Researcher: The target is an XRE family transcriptional regulator from Actinomycetes: MVTEQNSPHERWVPGAGRDNEEVRAGREEARLAFELGTAVRKRRLALGLTQEELARRAGLTQPALSRLESGGPTPTIGVLDRLAHALGAKLKVEFTDAA

The starting design is a nanobody: EVQLVESGGGLVQAGGFLRLSCELRGSISGLKTMAWFRQAPGKEREFVAGMDRDADYAEFVKGRFTISRDNAKSTVYLQMSSLKPEDTAIYFCARSDDGLLLTFPEDYDYWGRGTQVTVSS

Predicted complex (target, then binder):
Amino acid sequence: MVTEQNSPHERWVPGAGRDNEEVRAGREEARLAFELGTAVRKRRLALGLTQEELARRAGLTQPALSRLESGGPTPTIGVLDRLAHALGAKLKVEFTDAA
Amino acid sequence: EVQLVESGGGLVQAGGFLRLSCELRGSISGLKTMAWFRQAPGKEREFVAGMDRDADYAEFVKGRFTISRDNAKSTVYLQMSSLKPEDTAIYFCARSDDGLLLTFPEDYDYWGRGTQVTVSS
Repeated sequence: MVTEQNSPHERWVPGAGRDNEEVRAGREEARLAFELGTAVRKRRLALGLTQEELARRAGLTQPALSRLESGGPTPTIGVLDRLAHALGAKLKVEFTDAA
Repeated sequence: EVQLVESGGGLVQAGGFLRLSCELRGSISGLKTMAWFRQAPGKEREFVAGMDRDADYAEFVKGRFTISRDNAKSTVYLQMSSLKPEDTAIYFCARSDDGLLLTFPEDYDYWGRGTQVTVSS
């Protein structure tokens, strides 16, 4: 027998069950973009390069590089590899266990 | 199945104006990163102007060209003013799936056939 809905006091929490994966995936993507941008910025500054010069070397506009360094759009692997080369670095991609 | 269709090229006198249009056709959503390149006879294809979220321009066209987009029409425009004979070239529209404005032709996945712009003295 299905119990009547006597739970108007119990609010369904959005994202508690159905949206957690989408929210977590979005936050993880943003975190990764921020980490990438930070790494690019740190290495650029260590080399004494301006954003304009690094952008020119990597085939980006300077505003695009600025957004990338601030955690904006994620570049393709090809663009990442070119950035790494311009920074005197190697691009290394690994999959690690989550646990 | 993805097609870029340029229009608006032609012959114009120095100091004149042209507006190029590039319509994105096909089963793909959104303009994303769009750019105009140009190629004069005997020269390499070079970046002119582009737009990911913001517009940016090659130094040689700053202040004279304006890129804009109409998402409802899936169209990007290049408004060209104060045209000079050295602007004579075939102008190509290009699109990249990357979210960044790229200046190398090799980074663009889709290309139009180009439209001729000829600026006479």

How does it sit?

Modeller: These structures and binding effects are predictions and may be mistaken. Numbering is sequential along each chain, not by an antibody scheme. CDR3 lies across the target's G59–T61 and P73–T76 loops and the neighboring helices, with its D107 forming a salt bridge to target R82. In CDR2, D52 and D54 pair with target R67, while framework F47 rests against target T61.

Researcher: The first mutation is L100Y, in CDR3. The leucine packs against target L60, A64, P73 and P75.

Modeller: It is a large predicted gain and becomes the incumbent. Tyrosine keeps those contacts, reaches target R67, L68 and G72, and hydrogen-bonds to the G72 and P73 backbone. It probably suits a greasy pocket edged with polar backbone atoms.

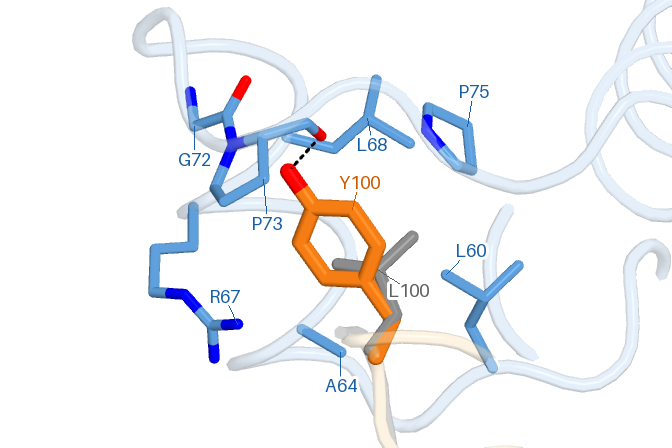
L100Y beside target L60, L68, G72 and P73, with the old side chain gray, the new one orange and target residues blue. Throughout, dashed lines are the polar contacts of just the one model drawn; only those that persist from model to model count as bonds in the text.

Researcher: What about G99P next door? The glycine's backbone now hydrogen-bonds to target R67.

Modeller: This is computed to be favorable and is carried forward. Proline trades that bond for packing against target P73 and P75, and binder D54 gains a salt bridge to R67. The ring may also stiffen CDR3 in a useful shape.

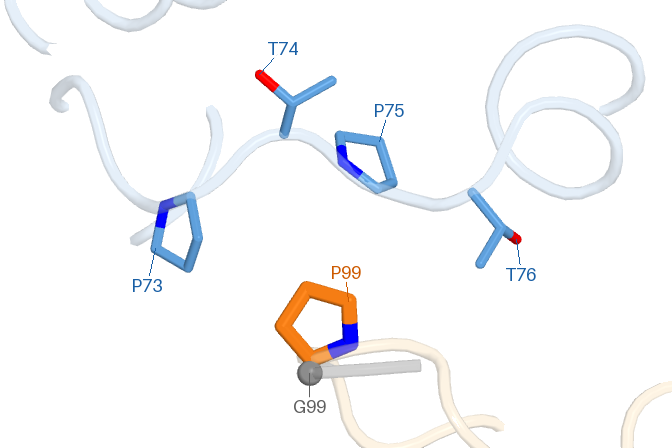
G99P with target P73 through T76.

Researcher: And D97W, where the CDR3 aspartate has no lasting target contact?

Modeller: Predicted affinity is about unchanged, so the incumbent stays. Tryptophan only grazes target T76, apparently leaving its large surface unused.

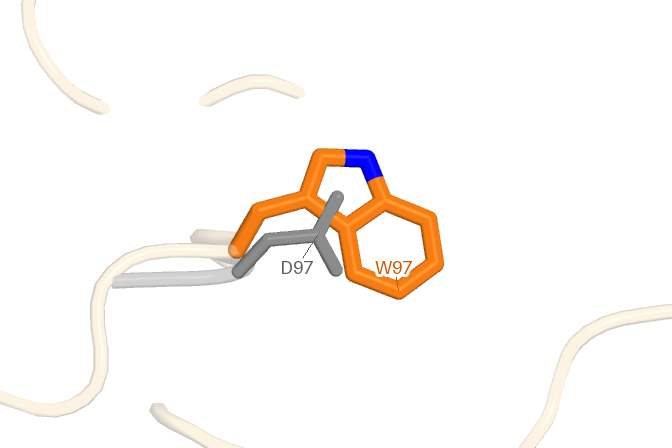
D97W, with no target residue near enough to draw.

Researcher: How does Y100V fare? The tyrosine contacts target L60, A64, R67, L68 and both prolines, bonding to the P73 backbone.

Modeller: It is expected to reduce affinity and is dropped. Valine touches only target P73 and P75. It seems too short for the pocket, and its side chain cannot hydrogen-bond.

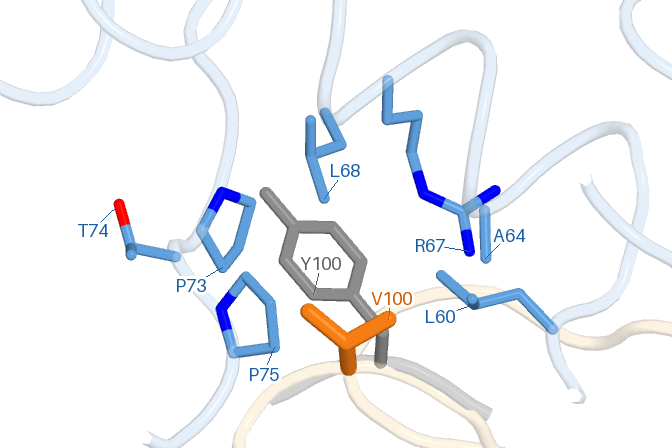
Y100V among target L60, A64, L68, P73 and P75.

Researcher: Take T103I. This CDR3 threonine bonds to the target's G59 backbone through both its own backbone and its hydroxyl.

Modeller: The result is computed to be neutral, and threonine stays. Isoleucine keeps the backbone bond and packs on target G59, though a few contacts elsewhere disappear. The hydroxyl looks dispensable.

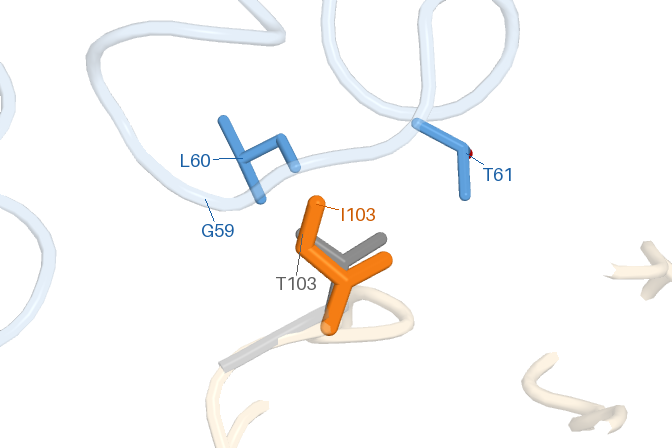
T103I beside target G59, L60 and T61.

Researcher: And T103S, replacing that same link to target G59?

Modeller: That is a predicted loss, so it is set aside. Only the backbone bond remains. Threonine and isoleucine both branch near the backbone, unlike serine, so branching may help hold the loop's shape.

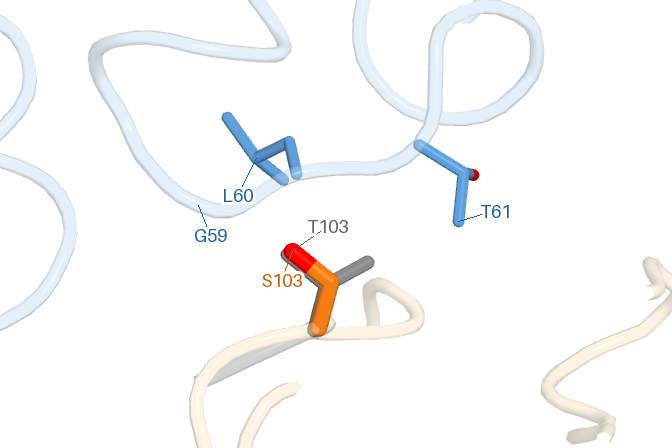
T103S beside target G59, L60 and T61.

Researcher: One design combines P99I, L101I and L102V in CDR3. P99 packs on target P73 and P75, L101 packs on and pairs backbones with target T61, and L102 touches target L60 and V79.

Modeller: Together they are computed to be strongly unfavorable, and the incumbent holds. I101 preserves its contacts, but I99 loses target P75, V102 hardly reaches its partners, and binder D98 loses a bond to target T76. Looser packing is plausible, though no single mutation can be blamed.

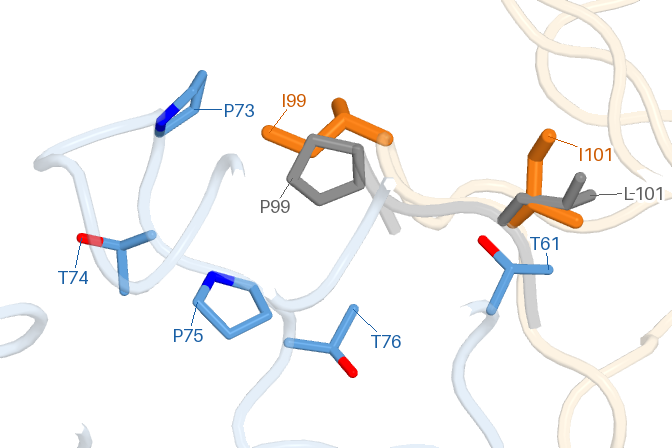
P99I and L101I with target T61 and P73 through T76.

Researcher: What of Y100G, L101F and D107P? The originals occupy the target's pocket, pair with its T61 and bridge to its R82, respectively.

Modeller: This design is expected to reduce affinity sharply and is discarded. It has no reliable modelled placement, so its contacts are unknown. Removing both the pocket side chain and an ion pair could contribute.

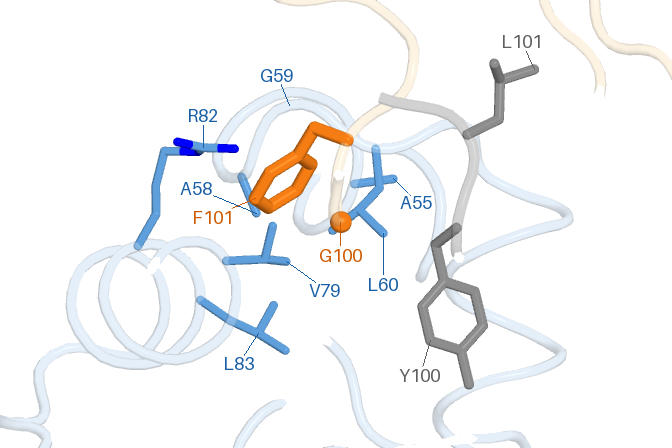
Y100G and L101F laid onto the earlier design's pose, with target G59, L60, V79 and R82.

Researcher: Consider D98K, Y100N and L101I. D98 hydrogen-bonds to target T76 and touches P75 and V79, Y100 fills the pocket, and L101 pairs with target T61.

Modeller: The trio is a predicted gain and becomes the incumbent. K98 simply packs on target T76. N100 touches target L60 and P75 and keeps the P73 backbone bond, while I101 holds T61 as before. Binder D56 replaces D52 as a partner for target R67. The mutated residues touch less overall, so the contacts don't readily explain the result, and none earns individual credit.

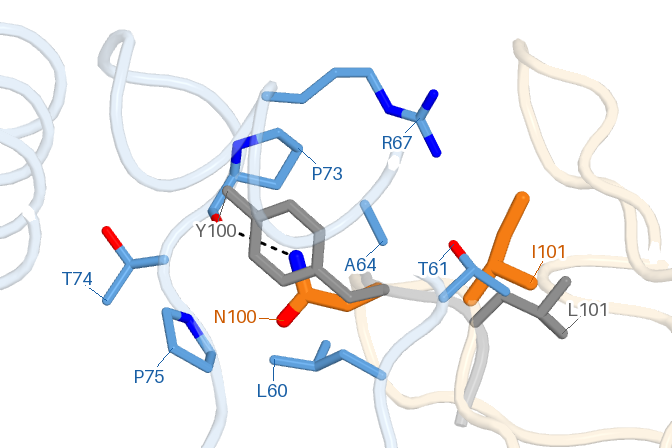
Y100N and L101I with target L60, T61, P73 and P75.

Researcher: What does F104P do? This CDR3 phenylalanine lies against target A58, G59 and R82.

Modeller: It is computed to be unfavorable and is not kept. Proline touches only target G59, probably lacking the broad face needed to cover the helix end and the arginine.

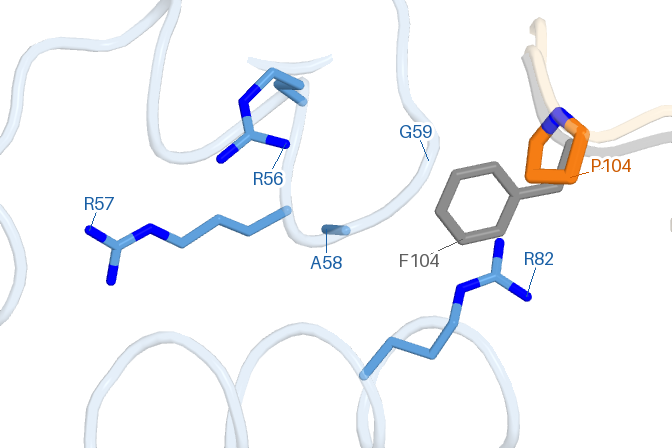
F104P with target A58, G59 and R82.

Researcher: And D54R, I101S and L102W together? D54 pairs with target R67, I101 holds target T61, and L102 packs on target L60 and V79.

Modeller: They give a large predicted loss with no dependable pose, leaving the incumbent in place. Arginine facing arginine could repel, and tryptophan could crowd its site, but these possibilities cannot be separated.

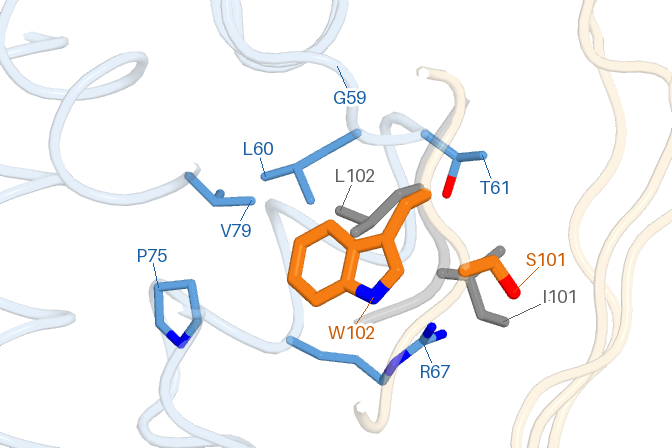
I101S and L102W with target L60, T61, R67 and V79.

Researcher: How about L102F alone, at that contact with target L60 and V79?

Modeller: It is expected to reduce affinity greatly, so leucine remains. Phenylalanine touches the same partners, but binder K98 and P99 lose their packing and N100 loses its bond to target P73. The ring may lever the neighboring stretch of CDR3 away.

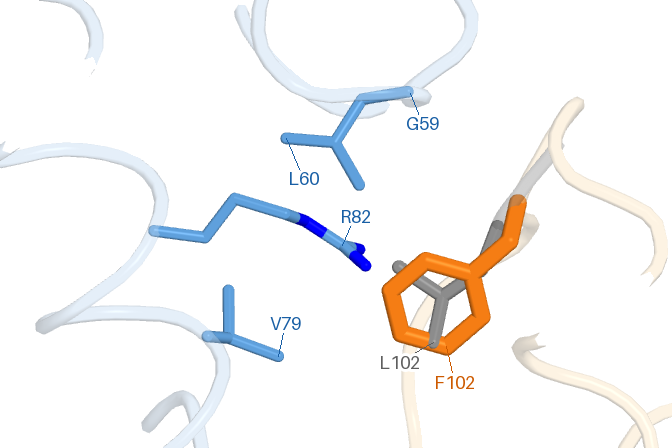
L102F with target G59, L60, V79 and R82.

Researcher: And L102P, replacing the same leucine against target L60 and V79?

Modeller: This is a predicted loss and is dropped. Proline merely brushes target G59, and binder I101 loses its backbone bond to target T61. Shorter reach and a constrained backbone probably both matter.

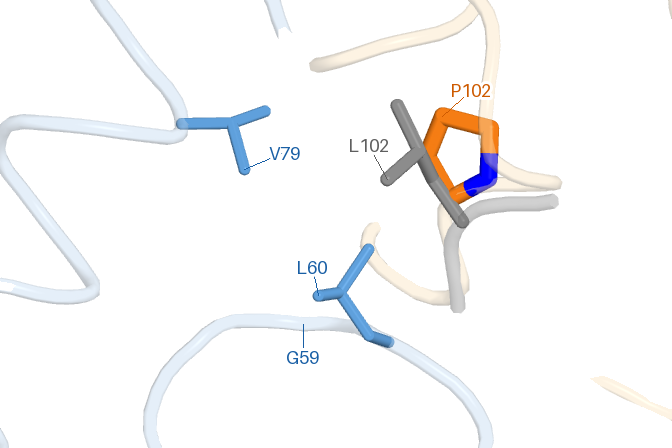
L102P with target G59, L60 and V79.

Researcher: Another design has N100Q, L102Y and T103K. N100 bonds to target P73, L102 packs on target L60 and V79, and T103 lies along target G59–T61.

Modeller: The combination is computed to be highly unfavorable and is not adopted. No trustworthy pose emerges. Given L102F, the ring at 102 is a suspect, though it isn't isolated here.

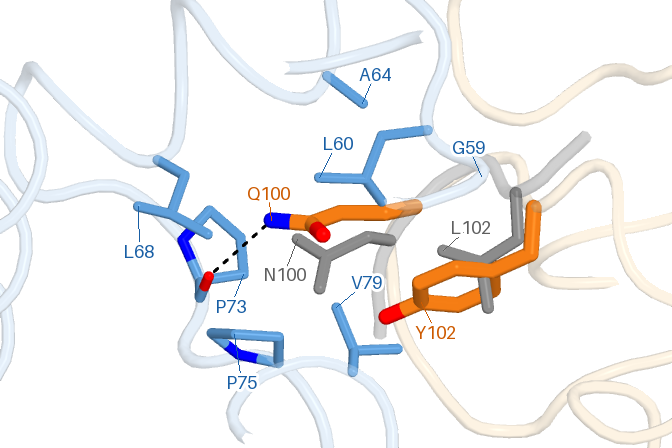
N100Q and L102Y with target L60, P73, P75 and V79.

Researcher: What about N100S, F104W and D107E? N100 sits between target L60 and P75 and bonds to P73, while F104 and D107 both meet target R82.

Modeller: A large loss is predicted, so the incumbent stands. W104 and E107 keep their predecessors' contacts, but S100 only skims target L60 and makes no P73 bond. Binder I101 also loses its backbone pairing, and L102 leaves target V79. An underfilled pocket may contribute, as may the larger side chains near R82.

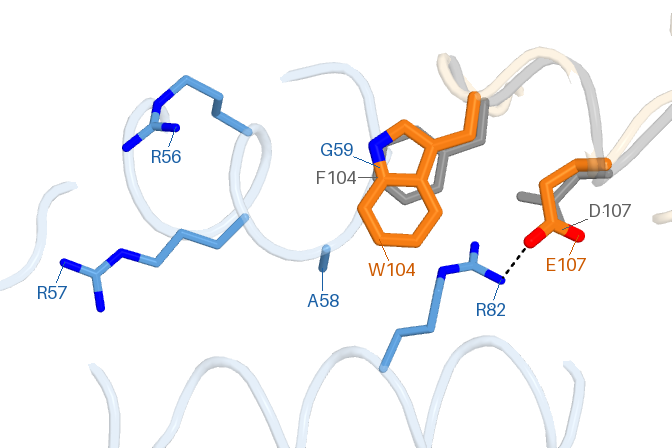
F104W and D107E with target A58, G59 and R82.

Researcher: And N100H by itself, where asparagine touches target L60 and P75 and bonds to P73?

Modeller: Affinity is expected to stay about level, and asparagine is retained. Histidine keeps the bond and adds packing on target L68 and P73, while binder P99 loses P75. Reaching that backbone with a hydrogen-bond donor may matter more than extra bulk.

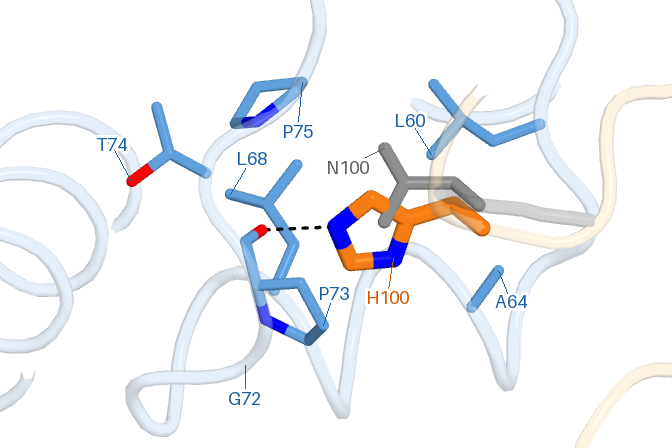
N100H with target L60, L68, P73 and P75.

Researcher: How do D54Y, L102M and D107Y fare? The aspartates bridge to target R67 and R82, and the leucine contacts target L60 and V79.

Modeller: They are computed to be very unfavorable and are not carried forward. M102 keeps its partners, Y54 packs on target R67 and P73, and Y107 barely reaches target V79. Both salt bridges vanish, and binder E59 comes near the like-charged target E52. Poorer charge matching is a likely contributor.

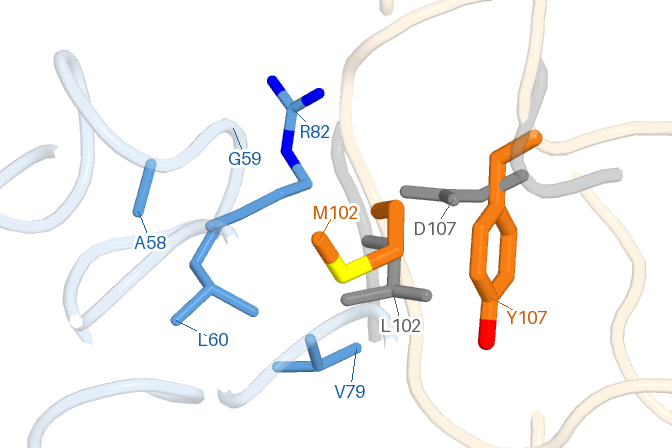
L102M and D107Y with target L60, V79 and R82.

Researcher: Which design is best overall?

Modeller: The incumbent carrying D98K, G99P, L100N and L101I relative to the start. It is a large predicted gain, with a confidently modelled interface. Its sequence is: EVQLVESGGGLVQAGGFLRLSCELRGSISGLKTMAWFRQAPGKEREFVAGMDRDADYAEFVKGRFTISRDNAKSTVYLQMSSLKPEDTAIYFCARSDKPNILTFPEDYDYWGRGTQVTVSS

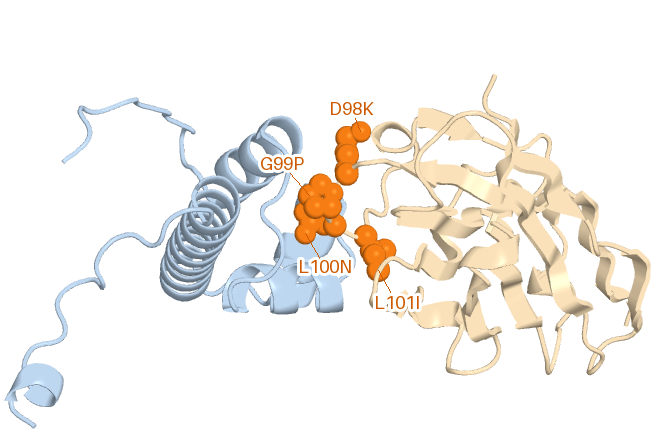
The final complex, with the target pale blue, the binder pale orange and side chains that differ from the start as orange spheres.

Researcher: So what does this target want from a binder?

Modeller: The predictions favor a CDR3 whose backbone at 101 and 103 pairs with target T61 and G59. They favor proline at binder 99, a side chain at 100 that bonds to the target's P73 backbone, as tyrosine, asparagine and histidine do, and leucine at 102 against target L60 and V79. Binder 103 suits threonine or isoleucine, and 104 suits phenylalanine. Aspartates at binder 54, 56 and 107 complement target R67 and R82, although no design tests them singly. The predictions argue against valine at 100, aromatic rings or proline at 102, serine at 103 and proline at 104.